A nanobody against Palpitomonas bilix profilin

A glycine, the one amino acid with no side chain to shield its backbone, lay in a loop at the edge of our site, beside strands bearing nonpolar side chains. The target was profilin from Palpitomonas bilix, and the binder was a nanobody. Every structure and binding effect here was a computed estimate that would need confirming by experiment.

The target sequence: MNSWKKLLVERLIEEDGAKGAVIWGLDGSVCACAGMSGSEAEFMEVDRVLEDPAEAKLRGVFLNGERFTVLSAPSGQCLKAICGDVVLTAAKSRTTIIAAMHTVSSDKLITTSGKGAEELAQELRESDC

The starting nanobody: EVQLVESGGGLVQAGGSLGLSCSASGLIDDILFTGWYRQAPGKQREFVARIFSGGDTEYADTVKGRFTISRDNAKNTVYLQMNSLKPEDTAVYYCSSLDEDLVQYWGQGTLVTVSS

The predicted pose of the binder on its target:
Amino acid sequence: MNSWKKLLVERLIEEDGAKGAVIWGLDGSVCACAGMSGSEAEFMEVDRVLEDPAEAKLRGVFLNGERFTVLSAPSGQCLKAICGDVVLTAAKSRTTIIAAMHTVSSDKLITTSGKGAEELAQELRESDC
Amino acid sequence: EVQLVESGGGLVQAGGSLGLSCSASGLIDDILFTGWYRQAPGKQREFVARIFSGGDTEYADTVKGRFTISRDNAKNTVYLQMNSLKPEDTAVYYCSSLDEDLVQYWGQGTLVTVSS
């Protein structure tokens, strides 16, 4: 198992409870994924949203035929969006884009969904990655 | 801080209709959405419908075409009109709002019982 896959599974799936996650390089290459394919279409849509959050707040985020409504997209570094019971979180480091999907329930708050992706991206930024 | 109060729950026959209201009070600025969730006995709470501050609406697949969410901004009230009710719609219905700081508020719930 490559080190990206181990990190994704431990931090995003097991610790944070994501139903799917992906780590891309900034060129769209898939460093690791589980439960999400990390397709070029997924990458381009998440990258578009992070590059232009104001436009994304107007149009929404379109992934796999579903429209997510943007809840928060501060500074082009982070994104939180919702469709039905699913929360999409994306976070950017200097070298990666990390995305995760969580199903919200009575015990899982929208605020706490996706903290793993946000924290990992911040840790990478602090390591100049 | 937002306080949410649901009303309108009750007993209704299958095929019937029922309207729910969610009245908000307190500091109600900067709400991203208000919506409805429901929880049947022994099941997880599930999303039903929500209305975003911009007016867009979203519905769970299980209620599309039967339920309609609407908002009266002057009254700070969100409504859920439930038509063509089925026994599987029986649940406690909760109103919920999310603010711009991503703080989520919940009402106490109102019971809807749909009998055959």
């Amino acid at each position: 198992m490559n080190s990206w896959k181990k990190l994704l599974v431990e931090r995003l799936i097991e610790e944070d409870g994501a139903k799917g996650a992906v780590i891309w390089g900034l060129d769209g290459s898939v460093c690791a994924c589980a439960g999400m394919s990390g397709s070029e279409a997924e990458f381009m849509e998440v990258d578009r949203v992070l590059e232009d959050p104001a436009e994304a707040k107007l149009r929404g985020v379109f992934l796999n035929g579903e429209r997510f409504t943007v809840l928060s997209a501060p500074s082009g570094q982070c994104l939180k969006a919702i469709c039905g019971d699913v929360v999409l979180t994306a976070a950017k480091s200097r070298t990666t884009i990390i995305a995760a999907m969580h199903t919200v329930s009575s015990d899982k708050l929208i605020t706490t969904s996706g903290k793993g992706a946000e924290e990992l991206a911040q840790e990478l930024r602090e390591s100049d990655c | 801080e937002v306080q949410l109060v649901e009303s309108g729950g009750g007993l209704v026959q299958a095929g019937g209709s029922l309207g729910l209201s969610c009245s908000a009070s307190g500091l109600i600025d900067d709400i991203l959405f208000t919506g409805w969730y429901r929880q049947a006995p022994g099941k997880q709470r599930e999303f039903v419908a929500r209305i975003f501050s911009g007016g867009d609406t979203e519905y769970a697949d299980t209620v599309k075409g039967r339920f309609t969410i609407s908002r009266d901004n002057a009254k700070n009230t969100v409504y859920l009109q439930m038509n063509s009710l089925k026994p599987e719609d029986t649940a406690v219905y909760y109103c919920s709002s999310l603010d711009e700081d991503l703080v989520q508020y919940w009402g106490q719930g109102t019971l809807v019982t749909v009998s055959s």

Residues were numbered sequentially along each chain, without an antibody numbering scheme. At the start, the binder's Leu32, Phe33 and Leu98 gathered around the target's Leu71, while its Arg50 and Glu58 hydrogen-bonded to the backbone of that glycine, Gly84. Each variant made one substitution in the parent, meaning the best design so far.

Changing leucine 98 to arginine, in CDR3, was predicted to hold the target far more weakly. The leucine had rested on the target's Leu71 and Ile110, whereas the variant found no reliable pose. A charge was probably hard to accommodate against two nonpolar side chains.

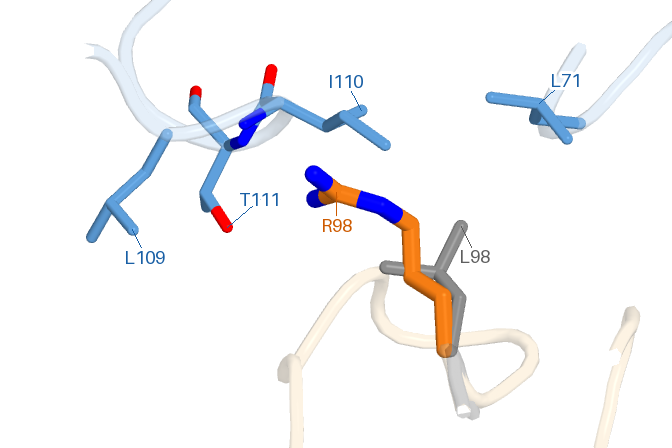
Leucine 98 to arginine, overlaid on the parent's pose, with the old side chain gray, the new one orange, and the target's Leu71, Leu109, Ile110 and Thr111 blue. Only one of the repeated predictions is pictured each time, with dashes for its possible hydrogen bonds; the discussion ignores those that don't recur across predictions.

The variant taking phenylalanine 33 to isoleucine, in CDR1, performed far worse than the parent in the prediction. The ring had spanned the target's Leu71, Ile82 and Ile110, and without it the binding position became uncertain. Isoleucine is also nonpolar, so the ring's breadth may have mattered.

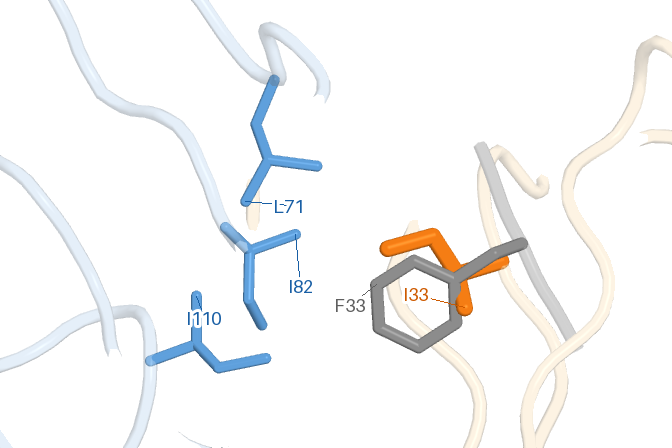
Phenylalanine 33 to isoleucine, with the target's Leu71, Ile82 and Ile110.

The binder was next altered from leucine 98 to valine, and its modelled grip loosened. Valine kept the target's Ile110 but lost Leu71, which the binder's Leu102 now touched. The shorter side chain apparently could not bridge the two.

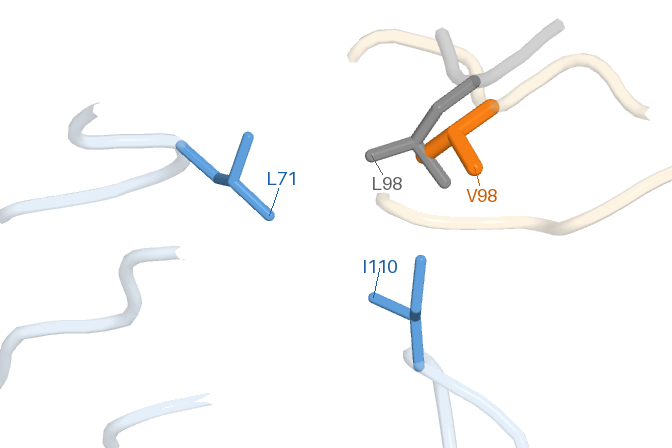
Leucine 98 to valine, with the target's Leu71 and Ile110.

For glutamate 58 to valine, in CDR2, the computed verdict was strongly destabilizing for binding. Glutamate had lain against the target's Cys83 and bonded to the Gly84 backbone. Valine's side chain cannot form a hydrogen bond, which may be why no convincing complex emerged.

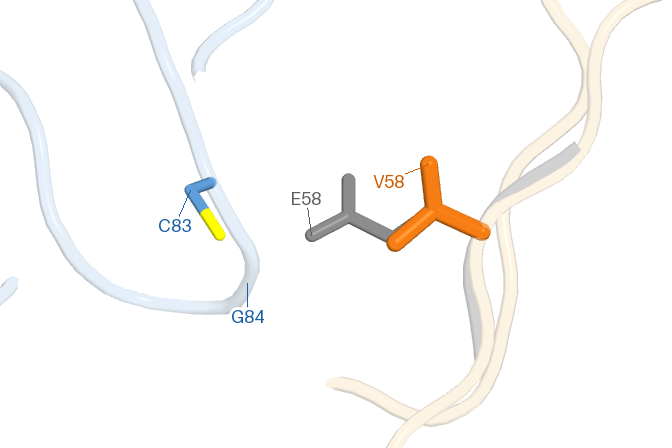
Glutamate 58 to valine, overlaid on the parent's pose, with the target's Cys83 and Gly84.

With leucine 32 to proline, in CDR1, the target was expected to be held much more weakly. Leucine had leaned on the target's Leu71, and the variant could not be placed with confidence. Proline may have both removed that contact and distorted the loop.

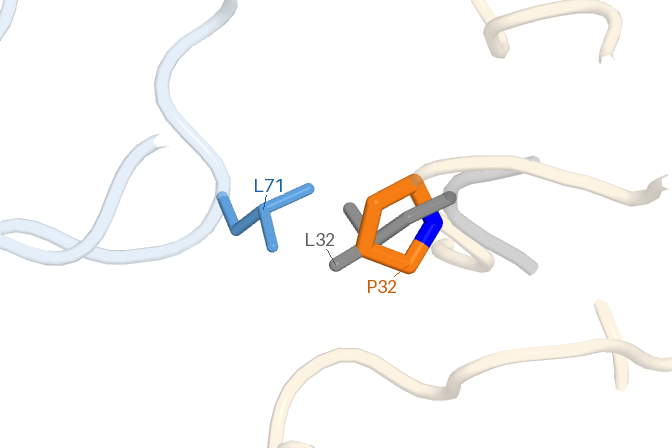
Leucine 32 to proline, with the target's Leu71.

Against the target, the glutamate 58 to isoleucine variant was predicted to fare far worse than the parent. Again there was no dependable pose. A larger nonpolar group evidently did not replace glutamate's bond to the target's Gly84.

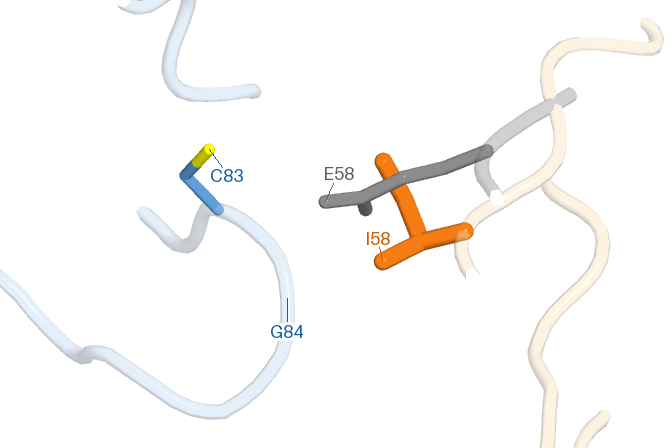
Glutamate 58 to isoleucine, with the target's Cys83 and Gly84.

Substituting isoleucine 31 to leucine, in CDR1, tightened the predicted grip. Neither residue made steady contact with the target, so the contacts did not explain the result. This variant became the parent.

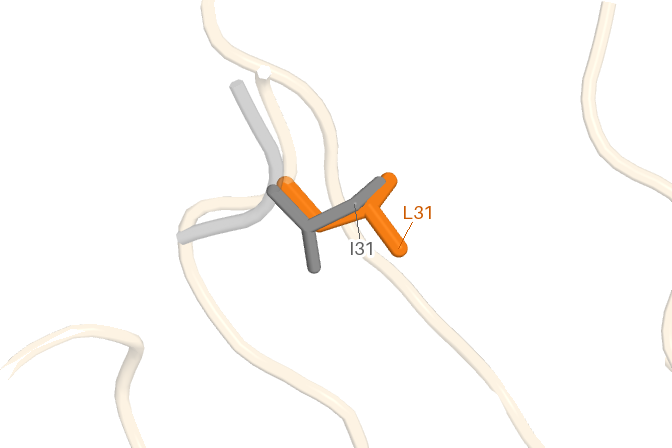
Isoleucine 31 to leucine, with no target residue near enough to be drawn.

Then came valine 103 to asparagine, in CDR3, computed to be destabilizing for binding. Valine had no lasting target contact, and asparagine only grazed the target's Thr111. The cost may have arisen within the binder's own loop.

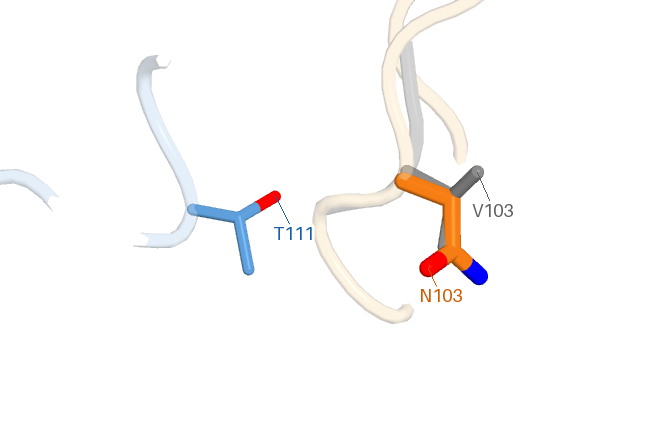
Valine 103 to asparagine, with the target's Thr111.

Were phenylalanine 52 to tryptophan adopted in CDR2, the model suggested, the target would be held far less tightly. Phenylalanine had covered the target's Thr69 and Ile82, while the tryptophan variant settled into no trustworthy pose. The double ring was perhaps too large for that spot.

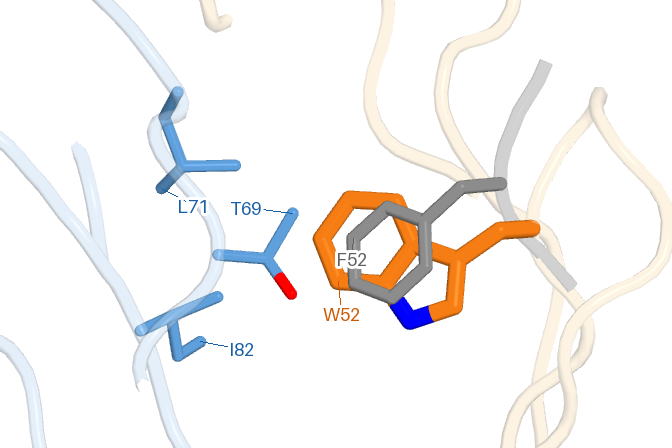
Phenylalanine 52 to tryptophan, with the target's Thr69, Leu71 and Ile82.

The glutamine 104 to proline variant, in CDR3, was predicted to outperform the parent. Glutamine had only brushed the target's Ile110, but proline sat against Asp107 and Lys108, in a helix. The binder's Phe33 traded Ile110 for Asp107, and its framework Tyr37 gained the target's Ser105 and Ser106, while its Leu98 eased away from Leu71 and Ile110. Proline restricts the backbone, and it may have shaped CDR3 to suit this stretch of the target. The substitution was carried forward alongside Leu31.

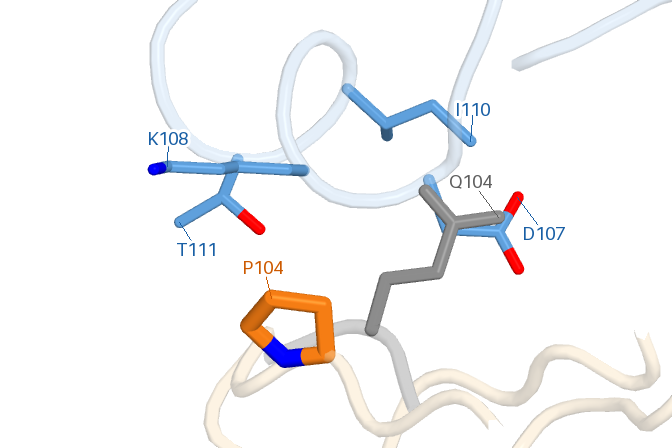
Glutamine 104 to proline, with the target's Asp107, Lys108, Ile110 and Thr111.

This parent was altered from glutamate 58 to asparagine, which loosened the computed grip. Asparagine kept the hydrogen bond to the target's Gly84 and lay against that residue, but lost Cys83. Elsewhere, the binder's Phe33 regained Ile110 and its Leu102 lost Ser72. A polar tip seemed to do only part of the job without glutamate's length or charge.

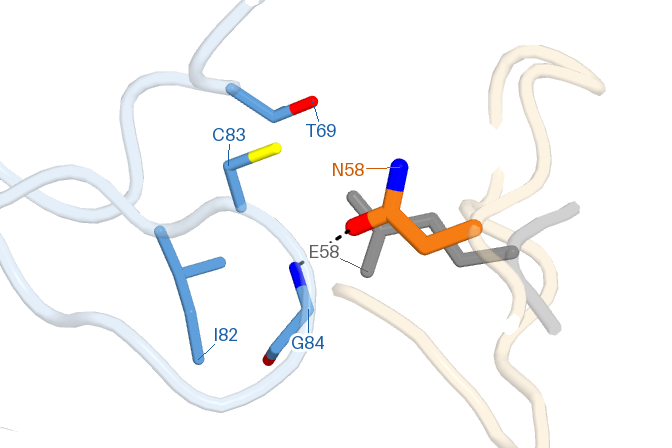
Glutamate 58 to asparagine, with the target's Thr69, Ile82, Cys83 and Gly84.

For valine 103 to glutamate, the prediction was a large destabilization of binding. Where valine had made no steady contact, glutamate just skimmed the target's Thr111. The target's Asp107 lost a salt bridge with the binder's Arg50 and a hydrogen bond with the backbone of its Ser97, though it gained a contact with Trp106. Both polar replacements at 103 had now scored below valine, suggesting that it supported the loop's arrangement.

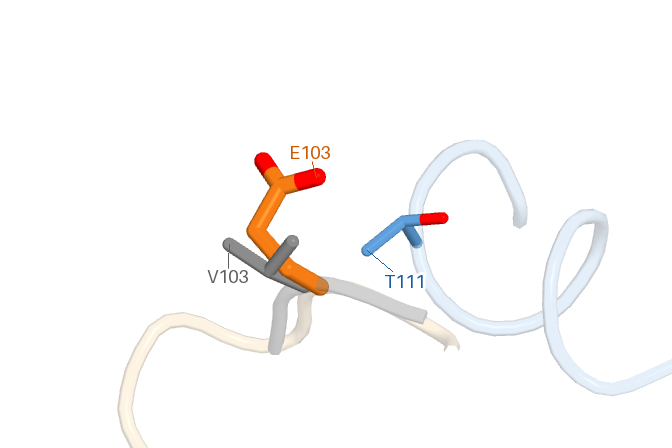
Valine 103 to glutamate, with the target's Thr111.

When glutamate 58 to isoleucine was tried on this newer parent, the target was predicted to be held far more weakly. This time there was a pose, with isoleucine touching the target's Cys83 but making no bond to Gly84. The binder's Ser97 also lost its bond to Asp107. Keeping the hydrogen bond, as asparagine had, appeared to matter more than keeping the cysteine contact.

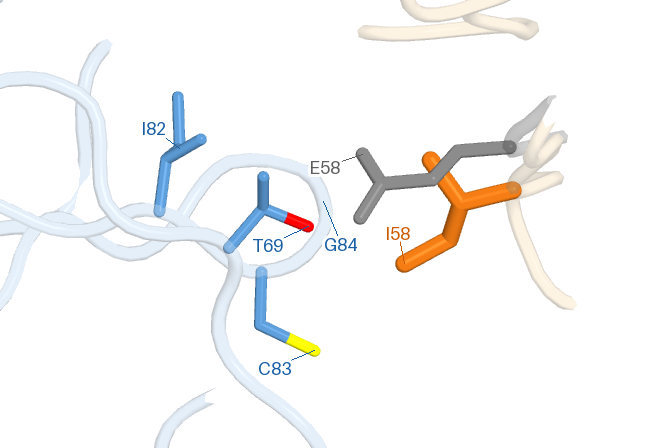
Glutamate 58 to isoleucine, with the target's Thr69, Ile82, Cys83 and Gly84.

The leucine 102 to methionine variant, in CDR3, did better than the parent in the calculation. Leucine had touched the target's Ser72 and Lys80, with a backbone hydrogen bond to Thr111. Methionine kept Lys80, gave up Ser72 and that bond, and settled against Leu71 and Thr111. Its long, flexible side chain plausibly reached the nonpolar surface more easily. It joined Leu31 and Pro104 in the parent.

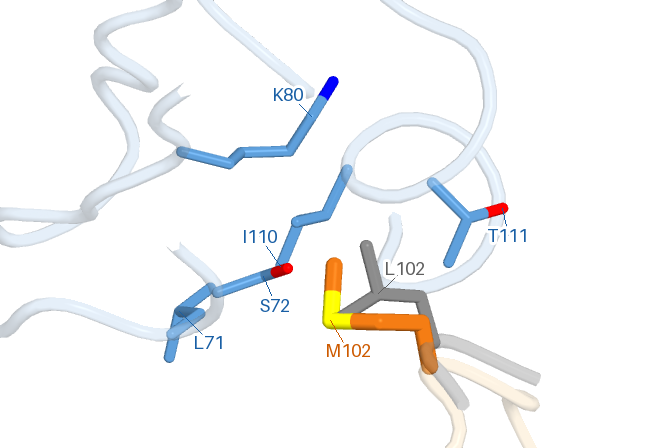
Leucine 102 to methionine, with the target's Leu71, Ser72, Lys80, Ile110 and Thr111.

Altering proline 104 to aspartate loosened the binder's expected grip. Proline's contacts with the target's Asp107 and Lys108 gave way to glancing ones with Leu109, Ile110 and Thr111, and the binder's Arg50 lost its salt bridge to Asp107. Freeing the backbone, or bringing a second negative charge near Asp107, could have been responsible.

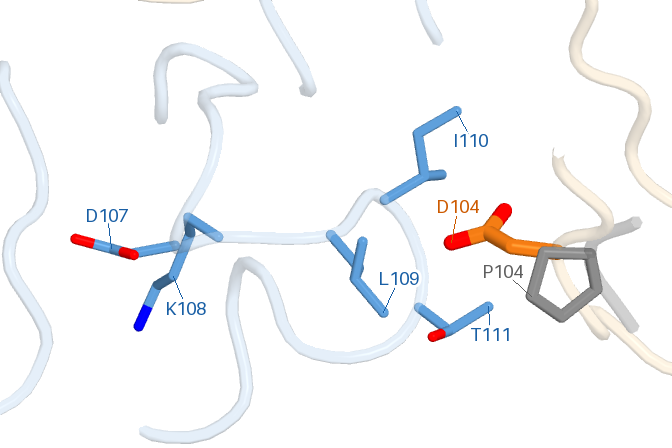
Proline 104 to aspartate, with the target's Asp107, Lys108, Leu109, Ile110 and Thr111.

The verdict on proline 104 to tyrosine was a strong predicted destabilization of binding. Tyrosine left the target's Asp107 and Lys108 for Val104 and Ile110, making a backbone-to-backbone hydrogen bond with the latter. The pose shifted, and despite new contacts elsewhere, the binder's Phe33 lost Asp107 and its Tyr37 lost Ser105 and Ser106. Like glutamine and aspartate, tyrosine seemed unable to sustain the arrangement that proline allowed.

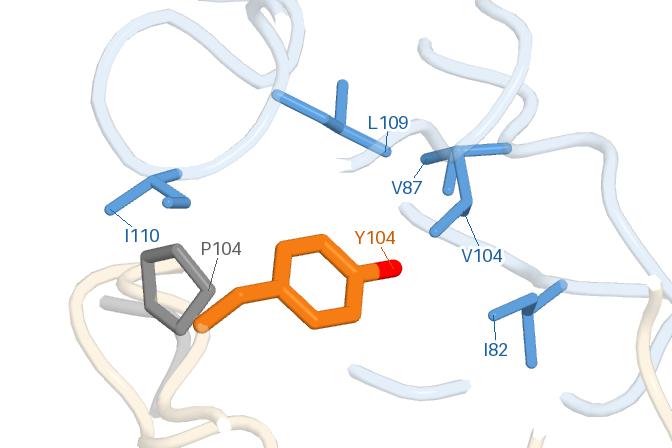
Proline 104 to tyrosine, with the old binder overlaid on the new pose, and the target's Ile82, Val87, Val104, Leu109 and Ile110.

With serine 96 to asparagine, in CDR3, the modelled hold on the target was much weaker. Serine had hydrogen-bonded to the target's Asp107, whereas asparagine found no steady partner there. The binder's Phe33 slipped from Asp107 to Ile110, and its Tyr37 left Ser105 and Ser106. Both side chains are polar, so the small hydroxyl's fit was probably what counted.

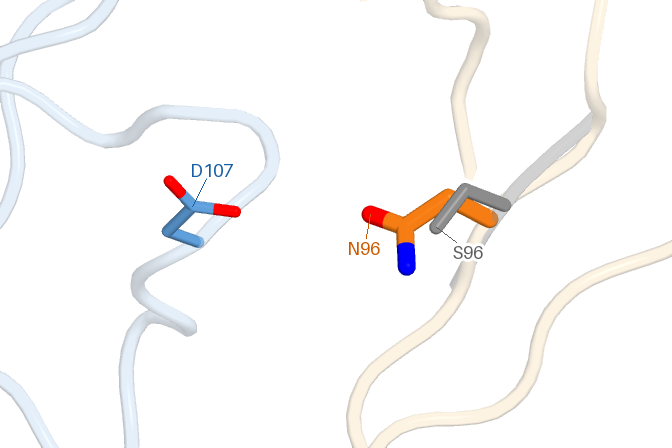
Serine 96 to asparagine, with the target's Asp107.

Against the target, the leucine 98 to tryptophan variant was computed to perform far worse than the parent. By now leucine only lightly touched the target's Leu71, Asp107, Ile110 and Thr111. Tryptophan pressed on Leu71, Ile82, Val87, Val104 and Ile110, but the binder moved, again parting its Phe33 from Asp107 and its Tyr37 from the two serines. Extra nonpolar contact apparently could not pay for that displacement.

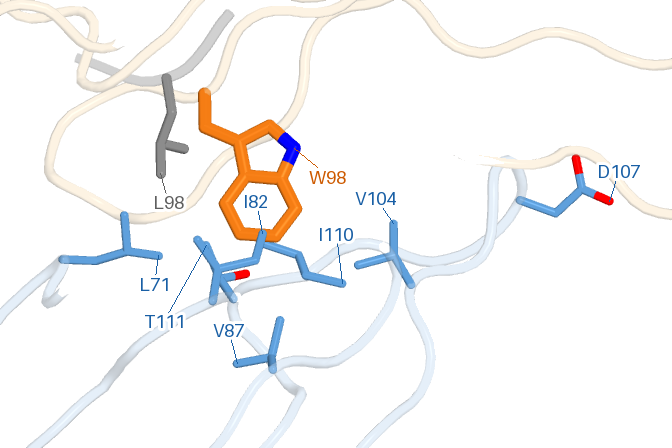
Leucine 98 to tryptophan, with the target's Leu71, Ile82, Val87, Val104, Asp107, Ile110 and Thr111.

The best design overall carried isoleucine 31 to leucine, glutamine 104 to proline and leucine 102 to methionine. It was predicted to bind far better than the start, with a confidently modelled interface.

Its sequence: EVQLVESGGGLVQAGGSLGLSCSASGLIDDLLFTGWYRQAPGKQREFVARIFSGGDTEYADTVKGRFTISRDNAKNTVYLQMNSLKPEDTAVYYCSSLDEDMVPYWGQGTLVTVSS

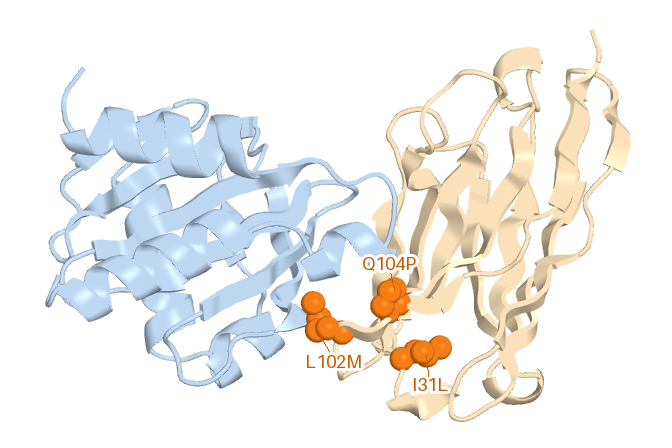
The whole final complex, with the target pale blue, the binder pale orange, and the side chains that differ from the start as orange spheres.

So what did this target want from a binder? On the strands, the predictions favored well-fitted nonpolar side chains: the binder's Leu32, Phe33 and Met102 around the target's Leu71, and its Phe52 over Thr69 and Ile82. At the target's Gly84, they favored a long polar side chain, Glu58, bonding to the backbone alongside Arg50. The binder's Asp56 paired with the target's Arg67 throughout the best designs' story, from start to finish, though it was never varied.

On the helix, the predictions favored surrounding the target's Asp107 with polar partners, namely the binder's Ser96, Tyr37, Arg50 and Ser97 backbone, with a compact, rigid Pro104 against Asp107 and Lys108. Away from firm contact, they preferred leucine at binder positions 31 and 98 and valine at 103.

They argued against nonpolar branches at binder position 58, polar residues at 103, proline at 32, a smaller side chain at 33, and charge or shortening at 98. They also disfavored added bulk at 52, 96, 98 and 104, even where it brought new contacts.